# Designing a minibinder against a Thermoproteota DNA-binding protein

The target was a DNA-binding protein from Thermoproteota, possibly a single domain of it.

Target sequence: MPEYEFLRKNADSFYRNAKQLLEQGEYNLAAFNLEQAMQLMLKYLLASRLGEFPRTHSLRRLFREIKDLCPRLWEFYEDNASVVGNVESAYIASRYYPVDFQEVEVREMLSAYEEFLEVLRGCLGNP

Starting binder: NNVTEDSTPAELALAALEELFGGKSISQYIQELHIKAVNGQISSDLADRTFDAIVKAYELIANGASDEEIQAALDELEKLIEEVRQ

Folding the sequences together gives this model.
């Protein structure tokens, strides 16, 4: 798994950046960093368990690929589908055209990401 | 969001794209797409194809693709959005 550790390290960097950007009032950039963090952590889990990951930007597809490997993470997605959809939309905002995210939205995304990490760590610690 | 006489081709294409969302922002539409898929109102396959079509349309517009390519992407997206409504 050392060959995939860069995914986890980069995701952690994006998460730290998002917290700093949120405090600076840079809501669009914070949302983008949270999208990147979530995407890379999902890919890290897939790579750790399967030795590979899909080359997709769809968070929904990544969560679906994880469903049988970590049912708790799929339950997280089902319970948080709206906010995960909003995180996913930050991918488009960063690459193509801006969407103006509000502070309350980014704080919801951050809270959801922190819950996501807790659930994901349970999957990694519970092989 | 308002189209005027001075609108660029990209602005016209974005207005057409946003019209397909029925007055919703792309963020609102994507959130609803996730909810509908989770609730079983649409299939996972339809949700995946619709999201991919959204990304492709924005990508083509942002990269200055030909009018024909952009219109084809908008036509495909419109078909998928209509399926999502059914």
């Amino acid at each position: 798994m050392p060959e995939y550790e860069f995914l986890r390290k980069n995701a952690d960097s994006f998460y730290r950046n998002a917290k700093q950007l949120l405090e600076q009032g840079e809501y669009n950039l914070a949302a983008f960093n949270l999208e990147q963090a979530m995407q890379l952590m999902l890919k890290y889990l897939l790579a750790s368990r399967l030795g590979e990951f899909p080359r997709t930007h769809s968070l929904r597809r990544l969560f679906r690929e994880i469903k049988d490997l970590c049912p708790r993470l799929w339950e997280f997605y089902e319970d948080n589908a709206s906010v995960v959809g909003n995180v996913e939309s930050a991918y488009i905002a960063s690459r193509y055209y801006p969407v103006d995210f509000q502070e309350v939205e980014v704080r919801e995304m951050l809270s959801a990401y922190e819950e996501f990490l807790e659930v994901l760590r349970g999957c990694l610690g519970n092989p | 969001n308002n189209v005027t006489e001075d609108s660029t081709p990209a602005e016209l294409a974005l207005a057409a794209l946003e019209e397909l969302f029925g007055g919703k922002s792309i963020s609102q539409y994507i959130q609803e797409l996730h909810i509908k898929a989770v609730n079983g109102q649409i299939s996972s396959d339809l949700a995946d194809r619709t999201f991919d079509a959204i990304v492709k349309a924005y990508e083509l517009i942002a990269n200055g693709a030909s009018d024909e390519e952009i219109q084809a992407a908008l036509d495909e997206l419109e078909k998928l959005i209509e399926e999502v409504r059914q």

Every structure and binding effect described here was computed, and none was measured.

## The target's arginines and the surface around Ile92

Our first candidate was I26T/D52N. Binder Ile26, in helix 2, rested against target Ile92, while Asp52, in helix 3, formed a salt bridge with target Arg61. With these mutations, affinity was predicted to decrease, so the starting design remained the parent, the best design so far. Neither new residue held a steady contact, and binder Asp48 also lost Arg61. Giving up both a nonpolar contact and a charge pair probably explained the decline.

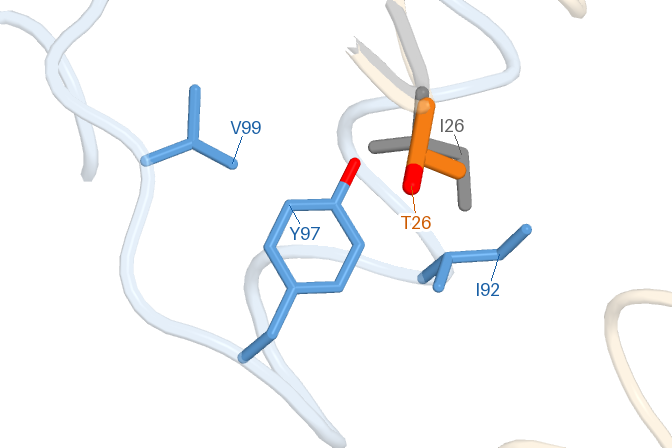
I26T near target Ile92, Tyr97 and Val99, with the old side chain gray, the new one orange and target residues blue. Throughout, dashed lines are the polar contacts of just the one model drawn; the text goes by what most predictions agree on, which may be fewer bonds.

Next came L14Q/D48S. Leu14, in binder helix 1, touched target Tyr97, and Asp48, in helix 3, paired with target Arg60, Arg61 and Arg64. Predicted recognition of the target was far poorer than in the parent, and no reliable bound arrangement emerged. Serine could not balance that cluster of positive charge, a likely cause, although glutamine also made position 14 polar.

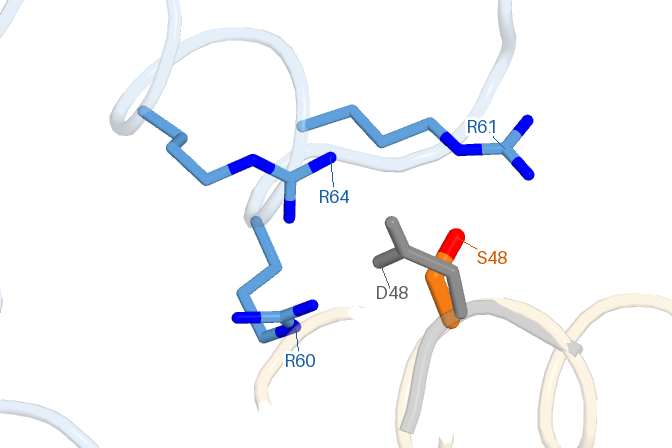
D48S laid onto the parent's pose, beside target Arg60, Arg61 and Arg64.

In I30M/S44D, we changed Ile30, which lay against target Gly85 and Ser89, and Ser44, which hydrogen-bonded to target Arg60. The modelled interaction was strengthened, and this candidate became the parent. Met30 lay against target Glu88 and Ser89. Asp44 kept the backbone hydrogen bond to Arg60, formed a salt bridge with it and touched Arg64, while binder Ala47 also met Arg60. Both the added negative charge and the flexible methionine may have helped.

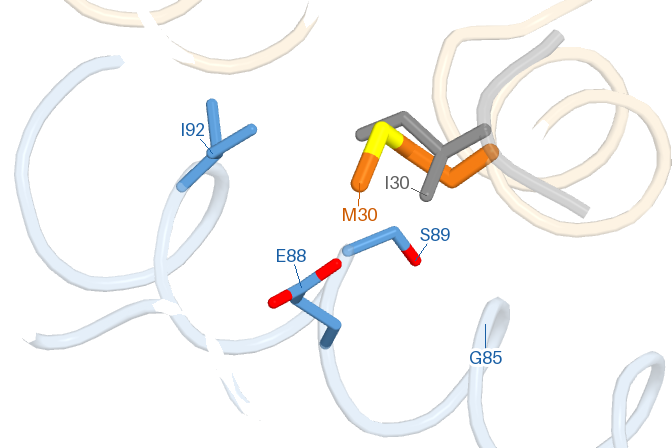
I30M with target Gly85, Glu88, Ser89 and Ile92.

## Binder helix 2 and its neighbours

Now consider H34N/V38T. Binder His34 nestled among target Arg60, Tyr77, Ala81, Val84 and Gly85, hydrogen-bonding to Tyr77 and Glu88. Binder Val38 touched target Tyr77, Glu78 and Ala81. In the model, the pair appeared to impair binding. Asn34 preserved the hydrogen bonds but lost Arg60 and Val84, and Thr38 lost Tyr77. This suggested that the patch needed close packing as well as polar partners.

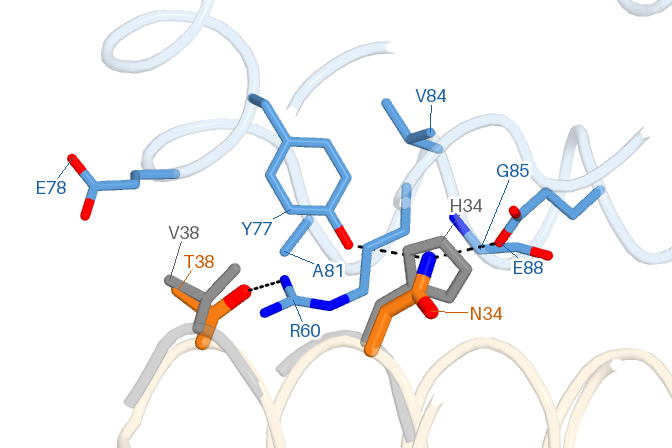
H34N/V38T with target Arg60, Tyr77, Glu78, Ala81, Val84, Gly85 and Glu88.

The following candidate was Q31Y/A47T. Binder Gln31 hydrogen-bonded to target Ser82 and touched Asn86, while Ala47, in helix 3, sat against target Arg60. The prediction was that this binder plausibly bound far worse. Tyr31 touched only Ser82, without the hydrogen bond, and Thr47 scarcely reached Arg60. Binder Asp44 also lost its backbone bond to Arg60, and Asp48 its salt bridge there. Either disturbed site could have been responsible.

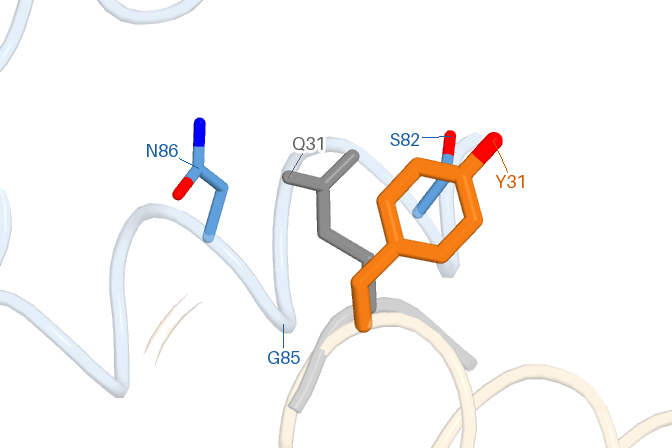
Q31Y with target Ser82, Gly85 and Asn86.

S27N/D44Q altered Ser27, which hydrogen-bonded to target Asn86, and Asp44, which paired with target Arg60. The predicted association seemed to deteriorate. Asn27 only brushed Asn86 and its surroundings, and Gln44 offered Arg60 a neutral hydrogen bond in place of the salt bridge. The result was consistent with a preference for charge at position 44, though the lost serine bond could also account for it.

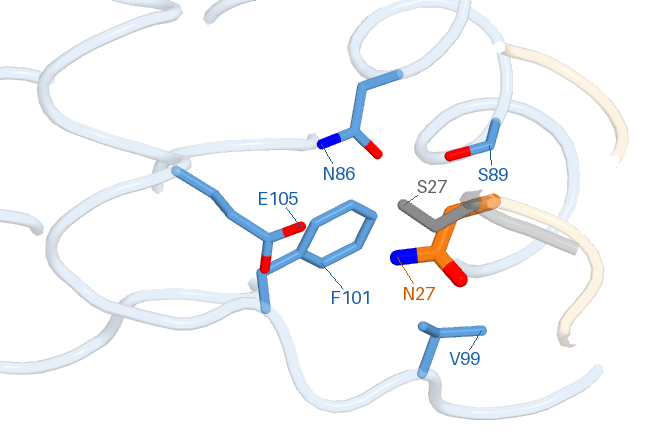
S27N with target Asn86, Ser89, Val99, Phe101 and Glu105.

Q31F/D48S replaced the binder's glutamine at target Ser82 and Asn86, along with its aspartate among the target's arginines. Affinity was expected to fall steeply, and the complex could not be modelled with confidence. Phenylalanine could not supply glutamine's hydrogen bond, and serine lacked aspartate's charge, so both probably removed something useful.

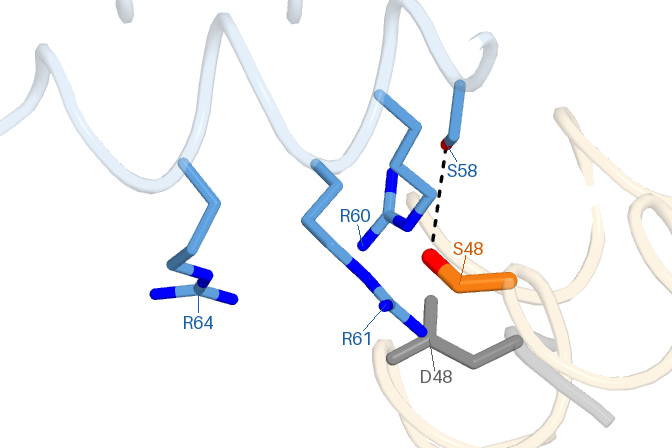
D48S with target Ser58, Arg60, Arg61 and Arg64.

## Around target Arg60, Tyr96 and Tyr97

We then examined L14I/A37D. Binder Leu14 touched target Tyr97, and Ala37, in helix 2, touched target Arg60. Computed recognition was about equal to the parent's, and the parent was kept. Ile14 retained Tyr97, while Asp37 formed salt bridges with Arg60 and Arg64. However, binder Asp44 no longer nestled against Arg64, nor Asp48 against Arg61. Another acid may simply have competed for arginines that already had partners.

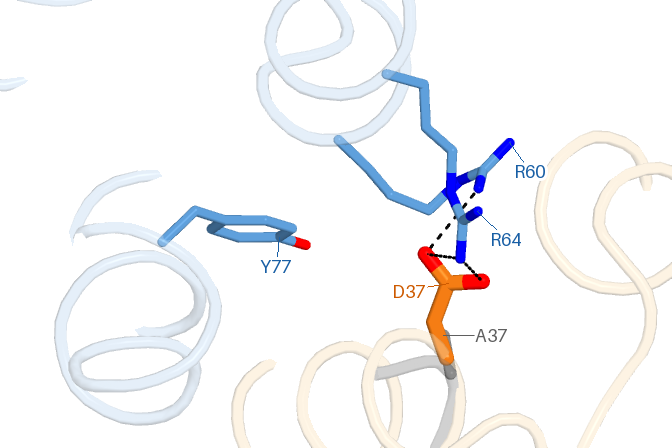
A37D with target Arg60, Arg64 and Tyr77.

D48S/E59L changed two acids in helix 3: Asp48 at the target's arginines and Glu59 against target Tyr96. The predicted interaction was greatly weakened, again without a trustworthy pose. D48S had now produced this result with three different companions. It was never tested alone, but the pattern strongly suggested that Asp48 anchored the binder.

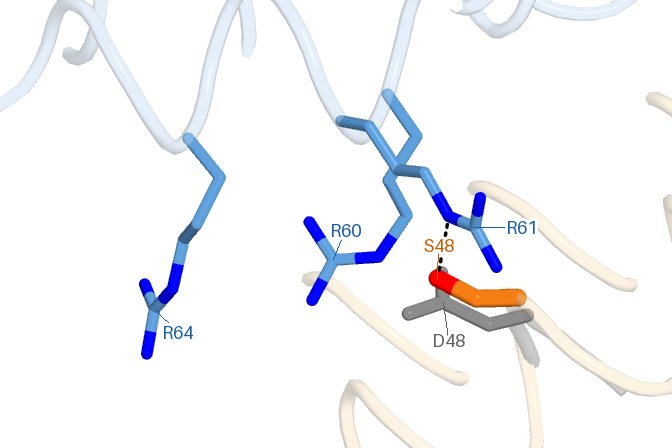
D48S beside target Arg60, Arg61 and Arg64.

In A10L/H34Q, binder Ala10 of helix 1 had only grazed target Tyr97, whereas His34 had been closely surrounded, bonding to target Tyr77 and Glu88. These mutations appeared to impair modelled binding severely. Leu10 found no lasting contact. Gln34 reproduced the hydrogen bonds and most of the packing, missing only target Val84. So small a difference did not explain so large a drop, though histidine's rigid ring may have fitted better than a flexible amide.

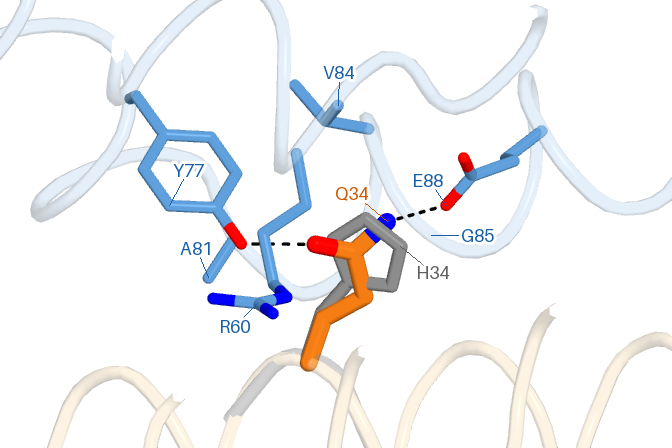
H34Q with target Arg60, Tyr77, Ala81, Val84, Gly85 and Glu88.

With Q31T/E59I, we returned to Gln31, at target Ser82 and Asn86, and Glu59, at target Tyr96. By prediction, this candidate plausibly bound much worse. Thr31 touched Ser82 but lost both the hydrogen bond and Asn86. Ile59 stayed against Tyr96, and binder Glu18 gained a hydrogen bond to target Tyr97. Since tyrosine had lost the same contacts at position 31, glutamine's combination of reach and amide tip probably mattered.

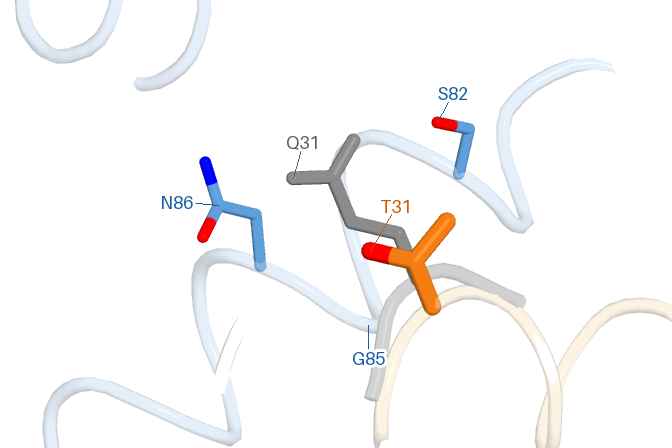
Q31T beside target Ser82, Gly85 and Asn86.

S27A/E59Y replaced the serine bonded to target Asn86 and the glutamate lying against target Tyr96. The computed association seemed to deteriorate sharply. Ala27, lacking a hydroxyl, barely reached Asn86, while Tyr59 still lay against Tyr96. The missing hydrogen bond was one likely cost. Position 59 may also have been poorly suited to large, mostly nonpolar side chains.

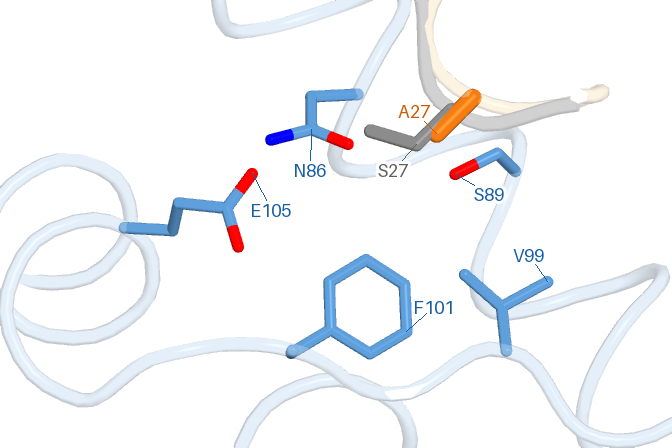
S27A with target Asn86, Ser89, Val99, Phe101 and Glu105.

## Along binder helix 3

V55F/A62M enlarged Val55, which touched target Ile92, and Ala62, which touched target Tyr96. Affinity was predicted to decrease greatly. Phe55 spread across target His57, Ser58, Glu88, Tyr91 and Ile92, and Met62 kept Tyr96. Elsewhere, binder His34 lost target Val84, Ala47 lost Arg60, and Asp44 lost its backbone bond to Arg60. The extra bulk may have shifted the helix, so a wider footprint need not have meant a better fit.

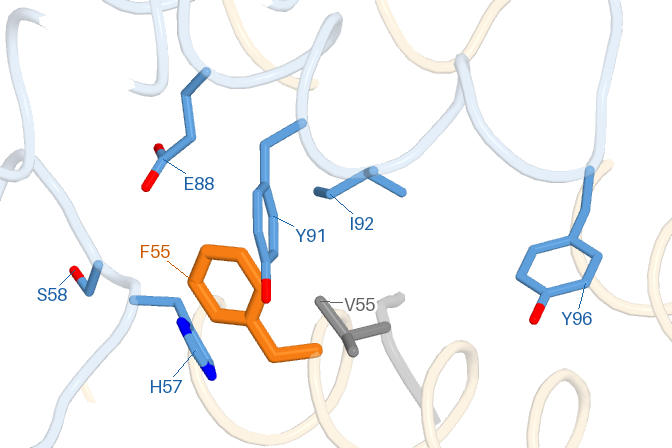
V55F with target His57, Ser58, Glu88, Tyr91, Ile92 and Tyr96.

Next was A47L/I54V, where binder Ala47 had rested on target Arg60 and Ile54 had only skimmed target Ile92. Modelled recognition was poorer than in the parent. Leu47 still touched Arg60, and Val54 remained marginal. As with Thr47, binder Asp48 lost its salt bridge to Arg60, and Asp44 its backbone bond. Leucine may have unsettled the arginine without offering enough in return.

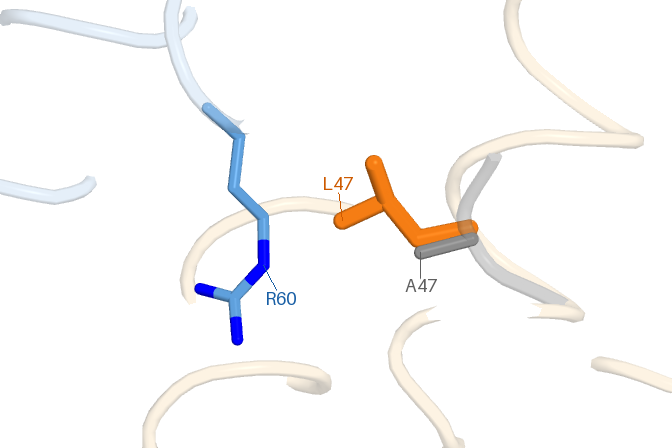
A47L beside target Arg60.

A47F/E59N changed the same alanine at target Arg60, together with the glutamate at target Tyr96. The predicted interaction was strengthened, and this candidate became the parent. Phe47 lay against Arg60, Asn59 hydrogen-bonded to Tyr96, and binder Ile54 settled onto target Ile92.

Here too, Asp44's backbone bond and Asp48's bridge to Arg60 disappeared, so those losses alone could not explain the threonine and leucine results. A flat aromatic ring can pair with arginine's positive charge, which may have compensated. The new hydrogen bond at position 59 was an equally reasonable source of the gain.

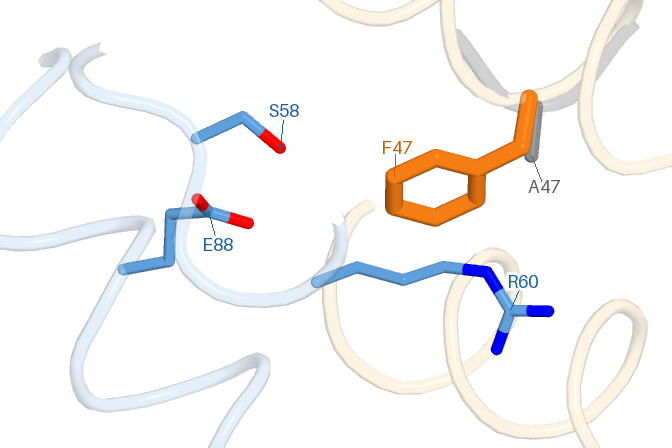
A47F with target Ser58, Arg60 and Glu88.

## Helix 2 and the Tyr96 loop

M30I/I35A restored the original isoleucine at position 30 and shortened Ile35. In the new parent, Met30 touched target Ser89 and Ile92, and Ile35 touched target Ser82. The pair appeared to impair computed binding greatly. Ile30 kept those partners and added Gly85, but Ala35 hardly reached the target. Binder Gln31 and Asn59 lost their hydrogen bonds, and Ile54 lost Ile92. Removing the packing at position 35 may have loosened the interface, although the reversion could have contributed.

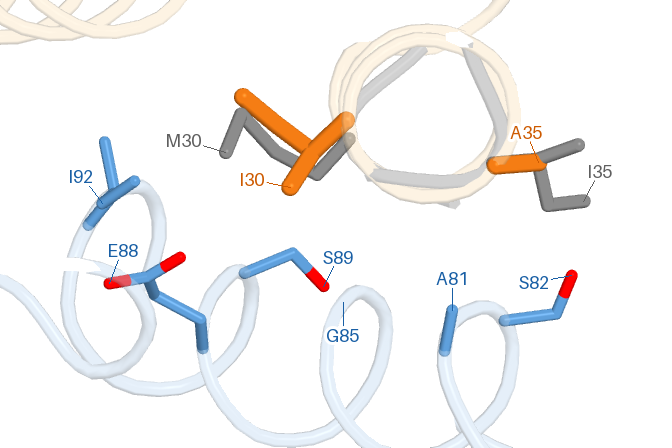
M30I/I35A with target Ala81, Ser82, Gly85, Glu88, Ser89 and Ile92.

In I26L/A62G, we changed Ile26, against target Ile92, and Ala62, against target Tyr96. This binder plausibly bound about as well as the parent, according to the prediction, and the parent stayed. Leu26 touched target Ser89, Ile92 and Ala93, while Gly62 exchanged the Tyr96 contact for a backbone hydrogen bond to target Tyr97. Keeping position 26 nonpolar and position 62 small apparently preserved the fit.

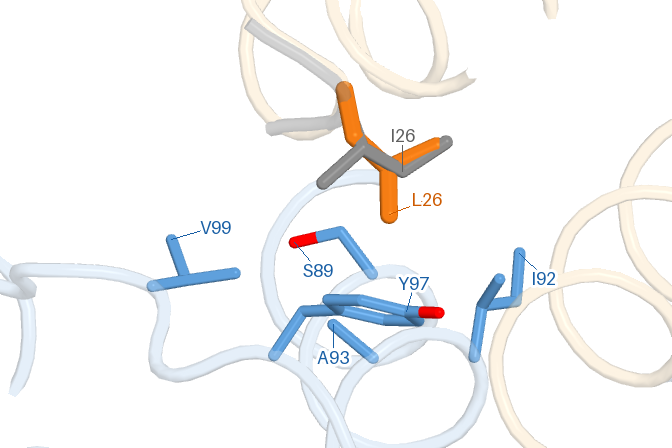
I26L with target Ser89, Ile92, Ala93, Tyr97 and Val99.

## What the target wants from a binder

The best design overall carried I30M/S44D/A47F/E59N. It had a confidently modelled interface and was predicted to bind better than the starting design.

Final binder: NNVTEDSTPAELALAALEELFGGKSISQYMQELHIKAVNGQISDDLFDRTFDAIVKAYNLIANGASDEEIQAALDELEKLIEEVRQ

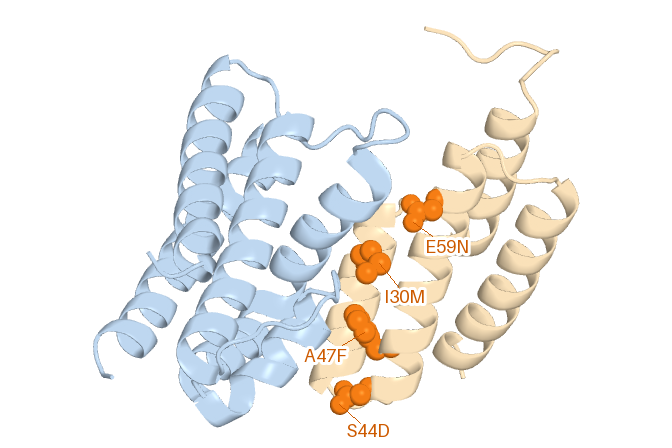
The whole final complex, with the target pale blue, the binder pale orange and side chains that differ from the start as orange spheres.

Because mutations always came in pairs, each single-position preference remained an inference. At target Arg60, Arg61 and Arg64, the predictions favored binder acids at 44, 52 and especially 48, with an aromatic ring at 47. Another acid at 37 brought no evident gain.

Along helix 2, they favored Ser27 and Gln31 for hydrogen bonds to target Asn86 and Ser82, and His34 for close packing and bonds to target Tyr77 and Glu88. Nonpolar Met30, Ile35 and Val38 completed that face.

Around target Ile92, Tyr96 and Tyr97, they favored leucine or isoleucine at binder positions 14 and 26, valine at 55, asparagine at 59 and a small residue at 62. Binder Phe51 and Tyr58 also lined the interface but were never varied.

The predictions argued against neutralizing the acids, replacing His34 with an amide, sacrificing the hydrogen bonds at 27 and 31, shortening Ile35, or adding nonpolar bulk at 55, 59 and 62.